The target is a DUF4286 family protein from unclassified Betaproteobacteria.

Target sequence: MKTRTLLLLRFNIVAEKEDELNKWYDEVHLPSVVACPGFLSGRRFRANTLPTKAKGINVGKVAKYMTLYELESPAAYETKEFQQARGFREFVPFLSDVTLEMYEEIKCIEKEE

Starting antibody Fv: VH: EVKLVESEGGLVQPGSSMKFSCTASGFTFSLAFMAWVRQVPGKGLEWVANIGALGTSTDYLDSLKSRFIISRDNAKNILYLQMSSLKSEDTATYYCARDYLGPFLQYWGQGTTLTVSS VL: DIVMTQSQKFMSTSVGDRVSVTCKASQNVKDFLAWYQQKPGQSPKALIYSAVFRASGVPDRFTGSGSGTDFTLTINNVQSEDLAYFCQQTFSGKRTFGGGTKLEIK

Predicted starting complex, target first:
């Protein structure tokens, strides 16, 4: 049985560095990280605008950007290649609300044709 | 808010063992690479050991490798340094430090002092 | 092991001066180099990472340069509390430091 491990990164970026970060991330960083042993894919997301008045739901702080990496296992996070590829270079001082989380898949159902 | 708090230091005799702990909060400890760095009074910084996020990848200063063990408890958010066969030259302030967003030590604890007195 | 050498152990200077602190690696570490500052009685603080980028809250009078084996931290407008500076290579898992450079302010 092949189970997915997900590495989830969220962050905000100051407006003045946003375009520059996105270009670097898309063209350099994302490909470099996905090339590391044990990384299967990487996808970047921008937050949608959602209603903030949902009853019974705690609408917490929302980071504008999210990256989702699929890993073969948690061991992919520890490789020498990843230790050199990770990090935000010149953008570190301009980030806020950074979270990093790892999840293991517990159930998967795929829709049939 | 990021916090790294080292356990209380001490005075021990040569040949003794000592274990330091560093309690972490304010970040996802289980995904941080952690380090111990020491400083002999009046001297420079000396890297002691690194540990990867899973606790299985470790690196040590060669001269300390046989006597020092870095470890972590990700359920409790604690980093450890076990020191054995202590010598007077191990007298130093020991810092717990965090590498979370890229390969450098972004945050350091306040340090804890070990004195090994003959 | 990668040996990091800061050839100047002490440097005499005056408030307002421009000083350059050098660091040499025994092998190519690309841009995986950090600089730390330590004031008396305090923990070290990150100044520069990836050879050239300032950490959060670091004033622009601190500038990092170099790559490969030769690195420089330039400090403009030296302040009375500027004290000790350490380089560290972060290329390998054995994250070794230079011996440090202490500024002696006249």
């Amino acid at each position: 049985m092949k189970t997915r491990t997900l590495l989830l990164l969220r962050f905000n970026i100051v407006a003045e560095k946003e375009d520059e970060l996105n270009k670097w991330y898309d063209e350099v960083h994302l490909p470099s990280v996905v090339a590391c042993p044990g990384f299967l894919s990487g996808r970047r997301f921008r937050a949608n605008t959602l209603p903030t008045k949902a009853k019974g739901i705690n609408v917490g702080k929302v980071a504008k950007y999210m990256t989702l990496y699929e890993l073969e296992s948690p061991a992919a996070y520890e490789t020498k290649e990843f230790q050199q590829a990770r990090g935000f270079r010149e953008f570190v001082p301009f980030l806020s609300d950074v979270t990093l989380e790892m999840y293991e898949e517990i159930k998967c159902i795929e829709k049939e044709e | 808010e990021v916090k790294l708090v080292e356990s209380e230091g001490g005075l021990v005799q040569p040949g003794s063992s000592m274990k330091f702990s560093c309690t972490a909060s304010g970040f996802t400890f289980s995904l941080a690479f952690m380090a111990w760095v020491r400083q002999v009074p009046g001297k420079g910084l000396e890297w002691v050991a690194n540990i990867g996020a899973l606790g299985t990848s470790t690196d040590y200063l060669d001269s300390l490798k046989s006597r020092f063990i870095i470890s972590r408890d990700n359920a409790k958010n604690i980093l450890y340094l076990q020191m054995s066969s202590l010598k007077s030259e191990d007298t130093a302030t020991y810092y717990c430090a965090r590498d979370y967003l890229g390969p450098f030590l972004q945050y350091w604890g306040q340090g804890t002092t070990l004195t090994v007195s003959s | 092991d990668i040996v990091m050498t800061q050839s100047q152990k002490f440097m005499s200077t005056s408030v307002g001066d421009r000083v350059s602190v050098t660091c040499k690696a025994s092998q190519n570490v690309k841009d995986f180099l950090a600089w730390y500052q330590q004031k008396p009685g305090q923990s070290p603080k990150a100044l520069i990472y990836s050879a050239v980028f300032r950490a959060s809250g670091v004033p622009d009078r601190f500038t990092g340069s170099g790559s490969g084996t030769d690195f420089t931290l330039t400090i403009n407008n030296v302040q009375s509390e500027d004290l000790a500076y350490f380089c560290q290579q972060t290329f390998s898992g054995k994250r070794t430091f230079g011996g440090g450079t202490k500024l002696e302010i006249k």

All structures and binding outcomes here are computed predictions, not laboratory measurements.

## Heavy F33Y

Predicted binding after heavy F33Y, in CDR-H1 (numbering each chain sequentially), is about the same. Heavy Phe33 lies against target Tyr77, Glu78, Gln83 and Arg86. Tyrosine gives up the Glu78 contact but hydrogen-bonds to the backbone of target Tyr77, apparently an even trade. The starting design remains the template.

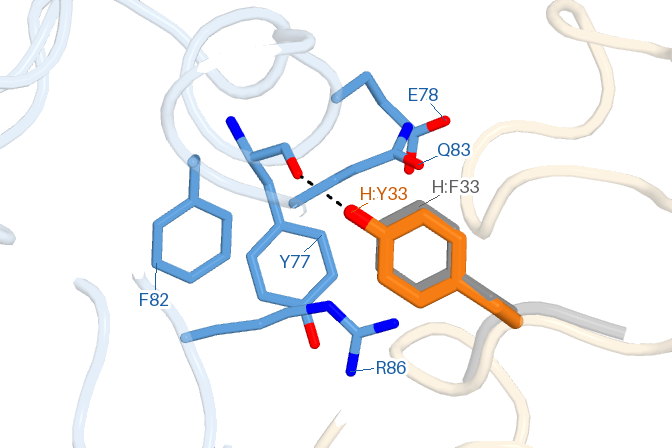
Heavy F33Y, with the old side chain gray, the new one orange, and target Tyr77, Glu78, Phe82, Gln83 and Arg86 blue. The close-ups each come from a single predicted structure, whose polar contacts are dashed; the text goes by what most predictions agree on, which may be fewer bonds.

## Heavy F33R, light F91N

Predicted affinity for the variant with heavy F33R and light F91N goes down sharply. The swaps remove the heavy Phe33 ring and, in CDR-L3, the light Phe91 ring that rests on target Gln84. The complex cannot be modelled reliably, so contacts cannot explain the loss or assign it to either swap. The template stays.

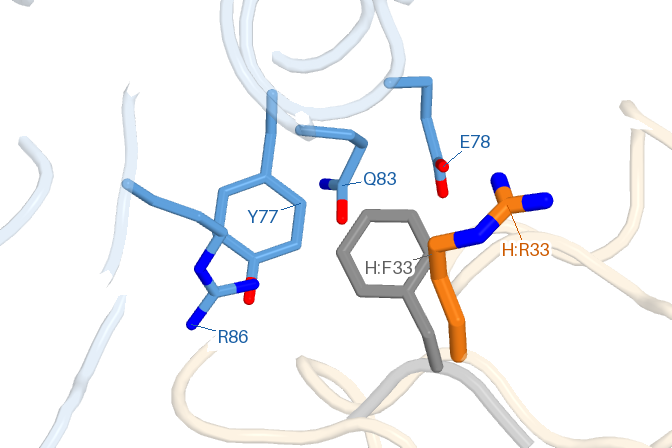
Heavy F33R with target Tyr77, Glu78, Gln83 and Arg86.

## Heavy L54H

If heavy L54H were made, binding would probably be little changed. In CDR-H2, heavy Leu54 touches target Pro74 and Glu78, and its backbone hydrogen-bonds to the latter. Histidine preserves all this and adds its own bond to Glu78, which may only repay the cost of displacing water. Leucine stays.

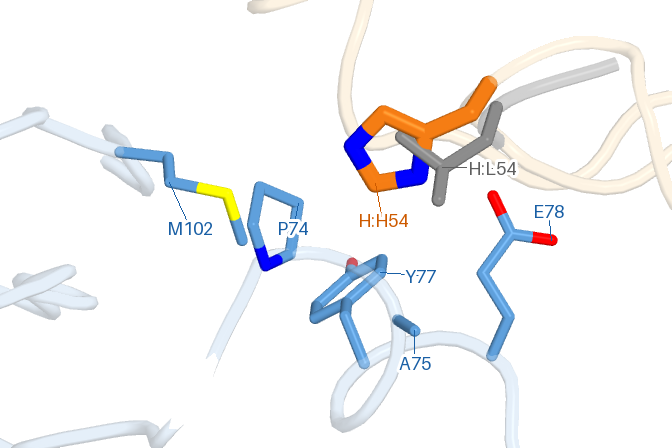
Heavy L54H with target Pro74, Tyr77, Glu78 and Met102.

## Heavy F33L, light F32I

Heavy F33L and light F32I, placed together in the template, are predicted to be unfavorable to binding. In CDR-L1, light Ile32 still meets target Gln84, as phenylalanine does. Heavy Leu33, however, reaches only target Arg86, losing Tyr77, Glu78 and Gln83. That shrunken footprint is the likelier cause, though neither swap is isolated. Both are dropped.

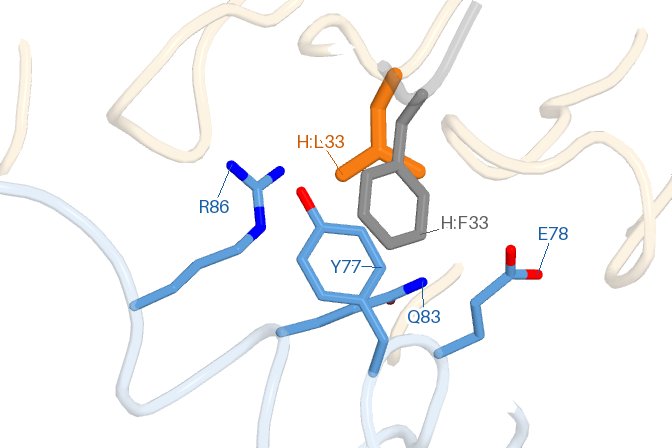
Heavy F33L with target Tyr77, Glu78, Gln83 and Arg86.

## Heavy L31I, light F53E

In the variant with heavy L31I and light F53E, the binder's modelled hold on the target is weaker. Heavy Leu31, in CDR-H1, nestles among target Tyr77, Leu100, Glu101 and Met102, whereas isoleucine, branched nearer the backbone, keeps only Leu100. In CDR-L2, light Phe53 lies along target Arg89 and Glu90, and glutamate replaces that packing with a negative charge near Glu90. Either change could hurt, and neither is kept.

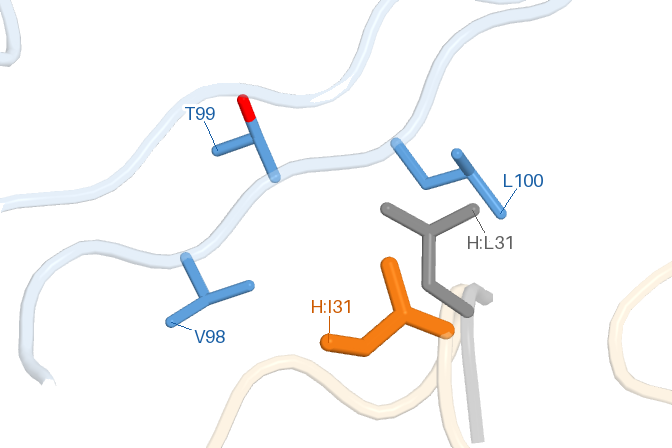
Heavy L31I, with the old binder overlaid on the new pose, beside target Val98, Thr99 and Leu100.

## Heavy L54V

Computed binding after heavy L54V is about the same. The shorter valine loses target Pro74 but retains both the packing and the backbone hydrogen bond with Glu78. Together with the histidine result, this suggests a tolerant position. The template is unchanged.

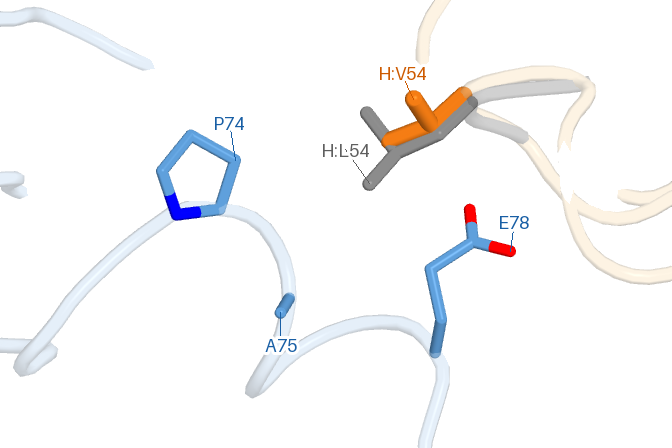
Heavy L54V with target Pro74, Ala75 and Glu78.

## Light F53W

Predicted affinity for the light F53W variant stays roughly level. Tryptophan covers target Arg89 and Glu90 just as phenylalanine does, and its larger ring finds no new partner. Phenylalanine seems sufficient and remains.

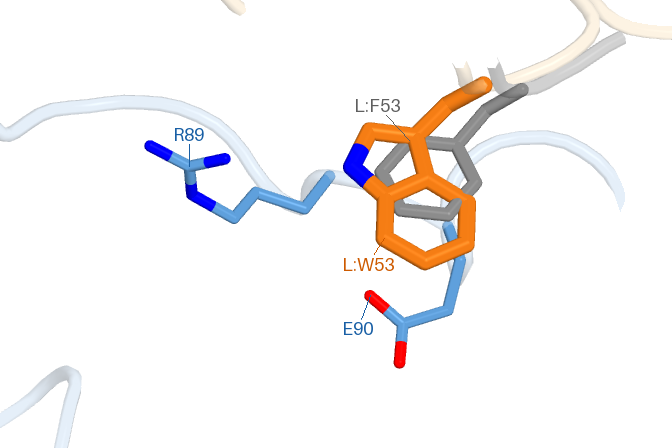
Light F53W with target Arg89 and Glu90.

## Light S56A

If light S56A were made, binding would be expected to remain much as it is. Serine and alanine at this CDR-L2 position both touch target Pro93, so the hydroxyl appears dispensable. The swap is not adopted.

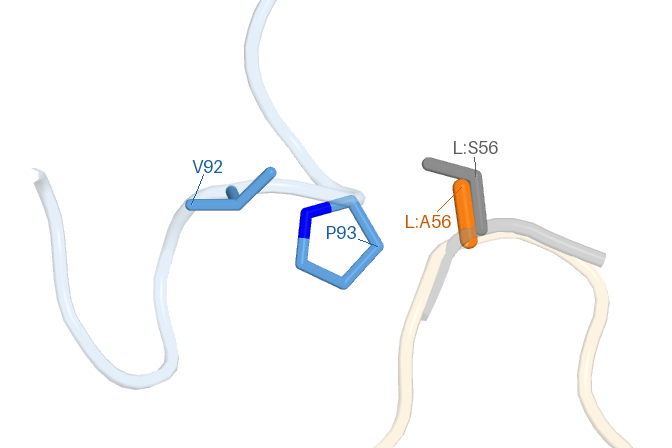
Light S56A with target Val92 and Pro93.

## Heavy A53I, light F91N

Heavy A53I and light F91N, placed in the template, are predicted to be favorable to binding. In CDR-H2, heavy Ala53 touches target Tyr77 and bonds through its backbone to Glu78. Isoleucine keeps both contacts and also leans against Glu78. Light Asn91 replaces ring packing and a backbone bond to target Gln84 with a side-chain hydrogen bond, a natural pairing of amides.

Elsewhere, heavy Leu101 gains contact with target Val98, while heavy Leu31 stops packing against target Tyr77. Fuller packing, the polar match or both may account for the gain. Both swaps enter the template.

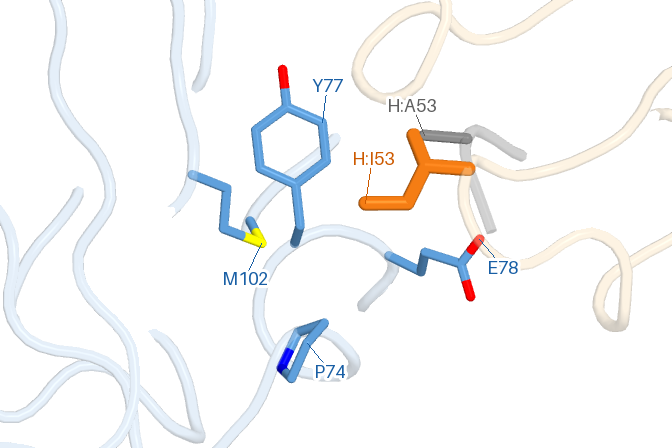
Heavy A53I with target Pro74, Tyr77, Glu78 and Met102.

## Heavy F33R

In the heavy F33R variant, the binder's predicted hold is weaker. Arginine forms a salt bridge with target Glu78 and still meets Gln83, but loses the ring's packing against Tyr77 and Arg86. Heavy Leu54 also loses its contacts with target Glu78. In this setting, the salt bridge apparently does not make up for those losses, and the template keeps phenylalanine.

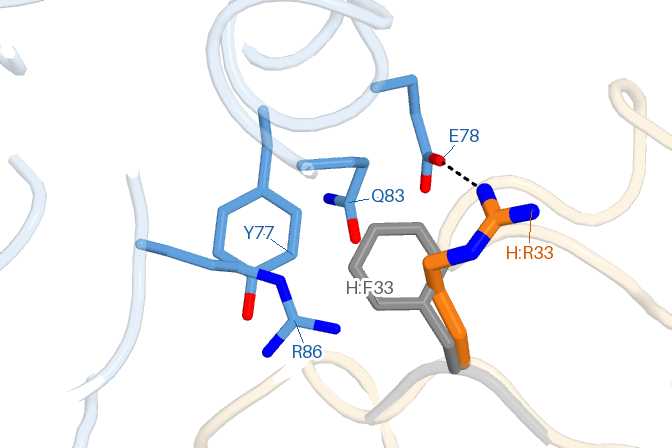
Heavy F33R with target Tyr77, Glu78, Gln83 and Arg86.

## Light R95Y

Predicted binding after light R95Y is stronger. Light Arg95, in CDR-L3, puts a positive charge near target Arg86, the salt-bridge partner of heavy Asp99. Neutral tyrosine only grazes Arg86, so the benefit probably comes from relieving repulsion more than from new packing. The swap joins the template.

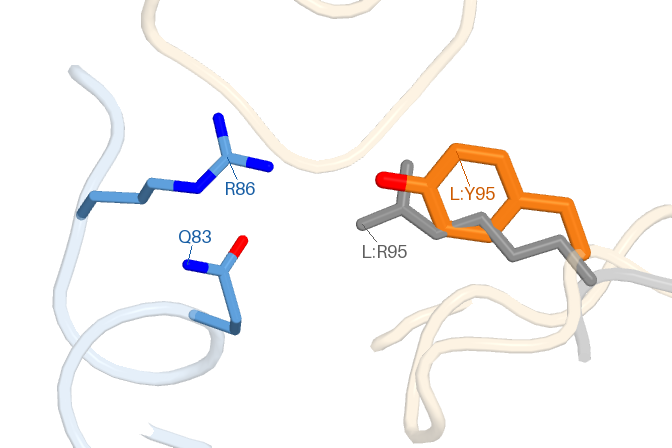
Light R95Y with target Gln83 and Arg86.

## Heavy I53F

Predicted affinity for the heavy I53F variant goes down. Phenylalanine retains isoleucine's contacts with target Tyr77 and Glu78 and also reaches Pro74 and Met102. The contacts do not explain the decline, although the bulky ring may fit with some strain. Isoleucine stays.

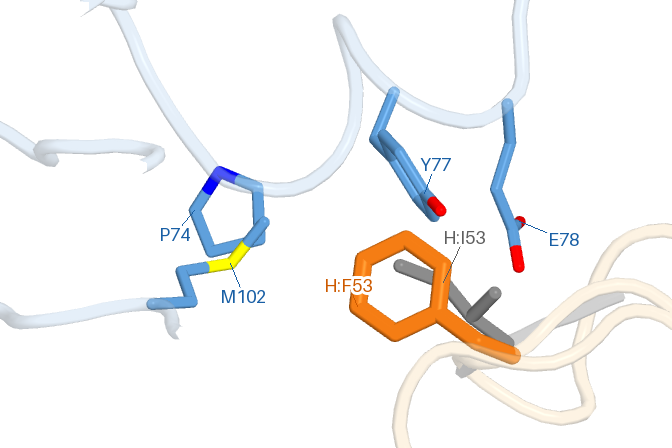
Heavy I53F with target Pro74, Tyr77, Glu78 and Met102.

## Heavy G52P

If heavy G52P were made, binding would be expected to suffer. Heavy Gly52 only brushes target Glu78. Proline sits more fully against it, but light Ser56 loses contact with target Pro93. Proline's rigid backbone may disturb a CDR-H2 shape that glycine allows. The template keeps glycine.

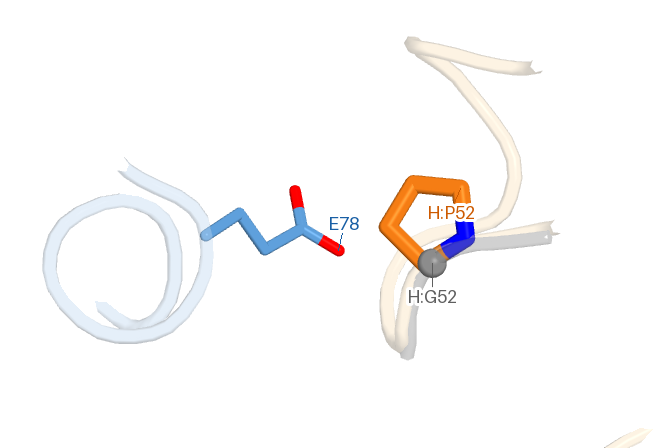
Heavy G52P with target Glu78.

## Heavy F29K and F33R, light V52K

Heavy F29K, heavy F33R and light V52K together are predicted to be strongly favorable to binding. Heavy Arg33 again bridges to target Glu78, this time preserving the ring's packing against both Tyr77 and Gln83, though it lies near the like charge of Arg86. Heavy Lys29 skims target Leu100 and Glu101, where phenylalanine has no lasting contact. Light position 52, in CDR-L2, has none before or after.

The contacts of CDR-H1 also rearrange. Heavy Ser30 now touches target Thr99, and both it and the backbone of heavy Leu31 hydrogen-bond to the backbone of target Leu100. Heavy Thr28 gives up its bond there, and heavy Leu31 loses its bond to target Tyr77 and its packing against Leu100.

Since heavy F33R alone is predicted to weaken binding, the gain seems to need at least one lysine, plausibly heavy Lys29 resetting the loop. No swap can be credited alone, and all three enter the template.

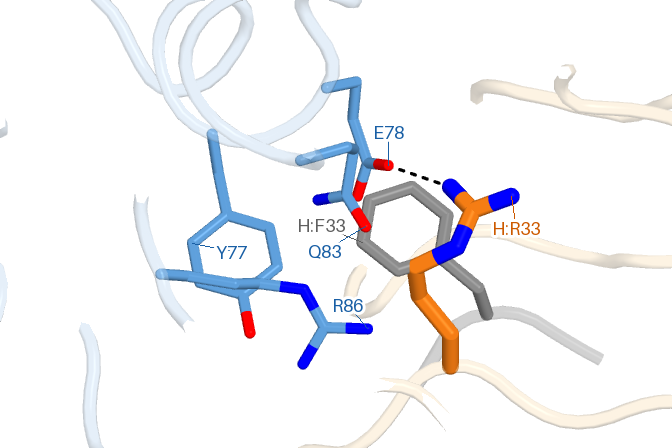
Heavy F33R with target Tyr77, Glu78, Gln83 and Arg86.

## Heavy K29F, light N91F

In the variant with heavy K29F and light N91F, the binder's modelled hold is far weaker. Light Phe91 keeps the backbone bond that asparagine makes to target Gln84 in this template, but trades the side-chain bond for packing. Heavy Phe29 loses lysine's faint contacts, and CDR-H1 returns to its earlier pattern: heavy Thr28 bonds to target Leu100 in place of heavy Ser30 and Leu31. This supports the idea that heavy position 29 governs the loop, though the two reversions' costs cannot be separated. Neither is kept.

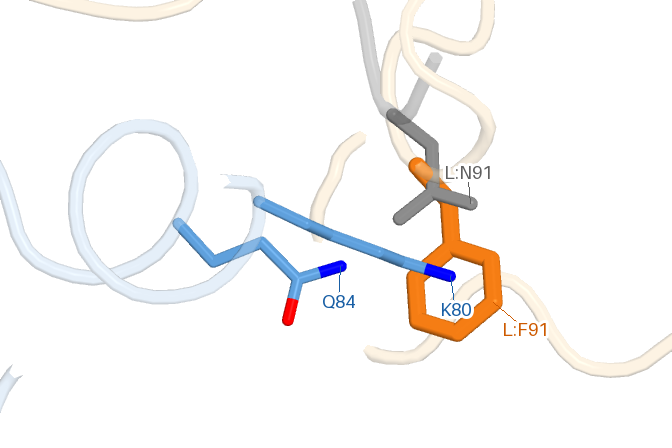
Light N91F with target Lys80 and Gln84.

## The best design

The best design carries heavy F29K, F33R and A53I with light V52K, F91N and R95Y. It is predicted to bind far better than the start, and its interface is modelled with confidence.

Final sequence: VH: EVKLVESEGGLVQPGSSMKFSCTASGFTKSLARMAWVRQVPGKGLEWVANIGILGTSTDYLDSLKSRFIISRDNAKNILYLQMSSLKSEDTATYYCARDYLGPFLQYWGQGTTLTVSS VL: DIVMTQSQKFMSTSVGDRVSVTCKASQNVKDFLAWYQQKPGQSPKALIYSAKFRASGVPDRFTGSGSGTDFTLTINNVQSEDLAYFCQQTNSGKYTFGGGTKLEIK

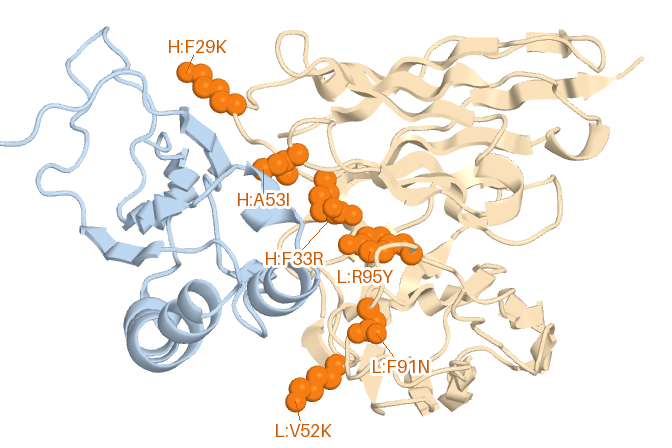
The final complex, with the target pale blue, the binder pale orange and side chains that differ from the start as orange spheres.

## What this target wants

Around target Tyr77 and Glu78, the predictions favor isoleucine over phenylalanine at heavy 53 and glycine over proline at heavy 52, while heavy 54 accepts leucine, valine or histidine. Heavy 33 suits phenylalanine or tyrosine. Arginine there is favored only alongside heavy Lys29 and light Lys52, a combination in which heavy Ser30 and Leu31 bond to the backbone of target Leu100.

At target Arg86, the favored arrangement is acidic heavy Asp99 with a neutral residue at light 95. Target Gln84 is met by aromatic light Phe32 and polar light Asn91, and target Arg89 and Glu90 by an aromatic ring at light 53. Heavy Tyr100, Leu101 and Phe104 and light Tyr49 cover the hydrophobic patch of target Phe88, Val92, Pro93 and Val98, though no variant tests them.

The predictions argue against positive charge at light 95 and, less certainly because the swaps are paired, against glutamate at light 53, isoleucine at heavy 31 and leucine at heavy 33. They favor judging each swap together with its loop, since added contacts alone do not reliably help.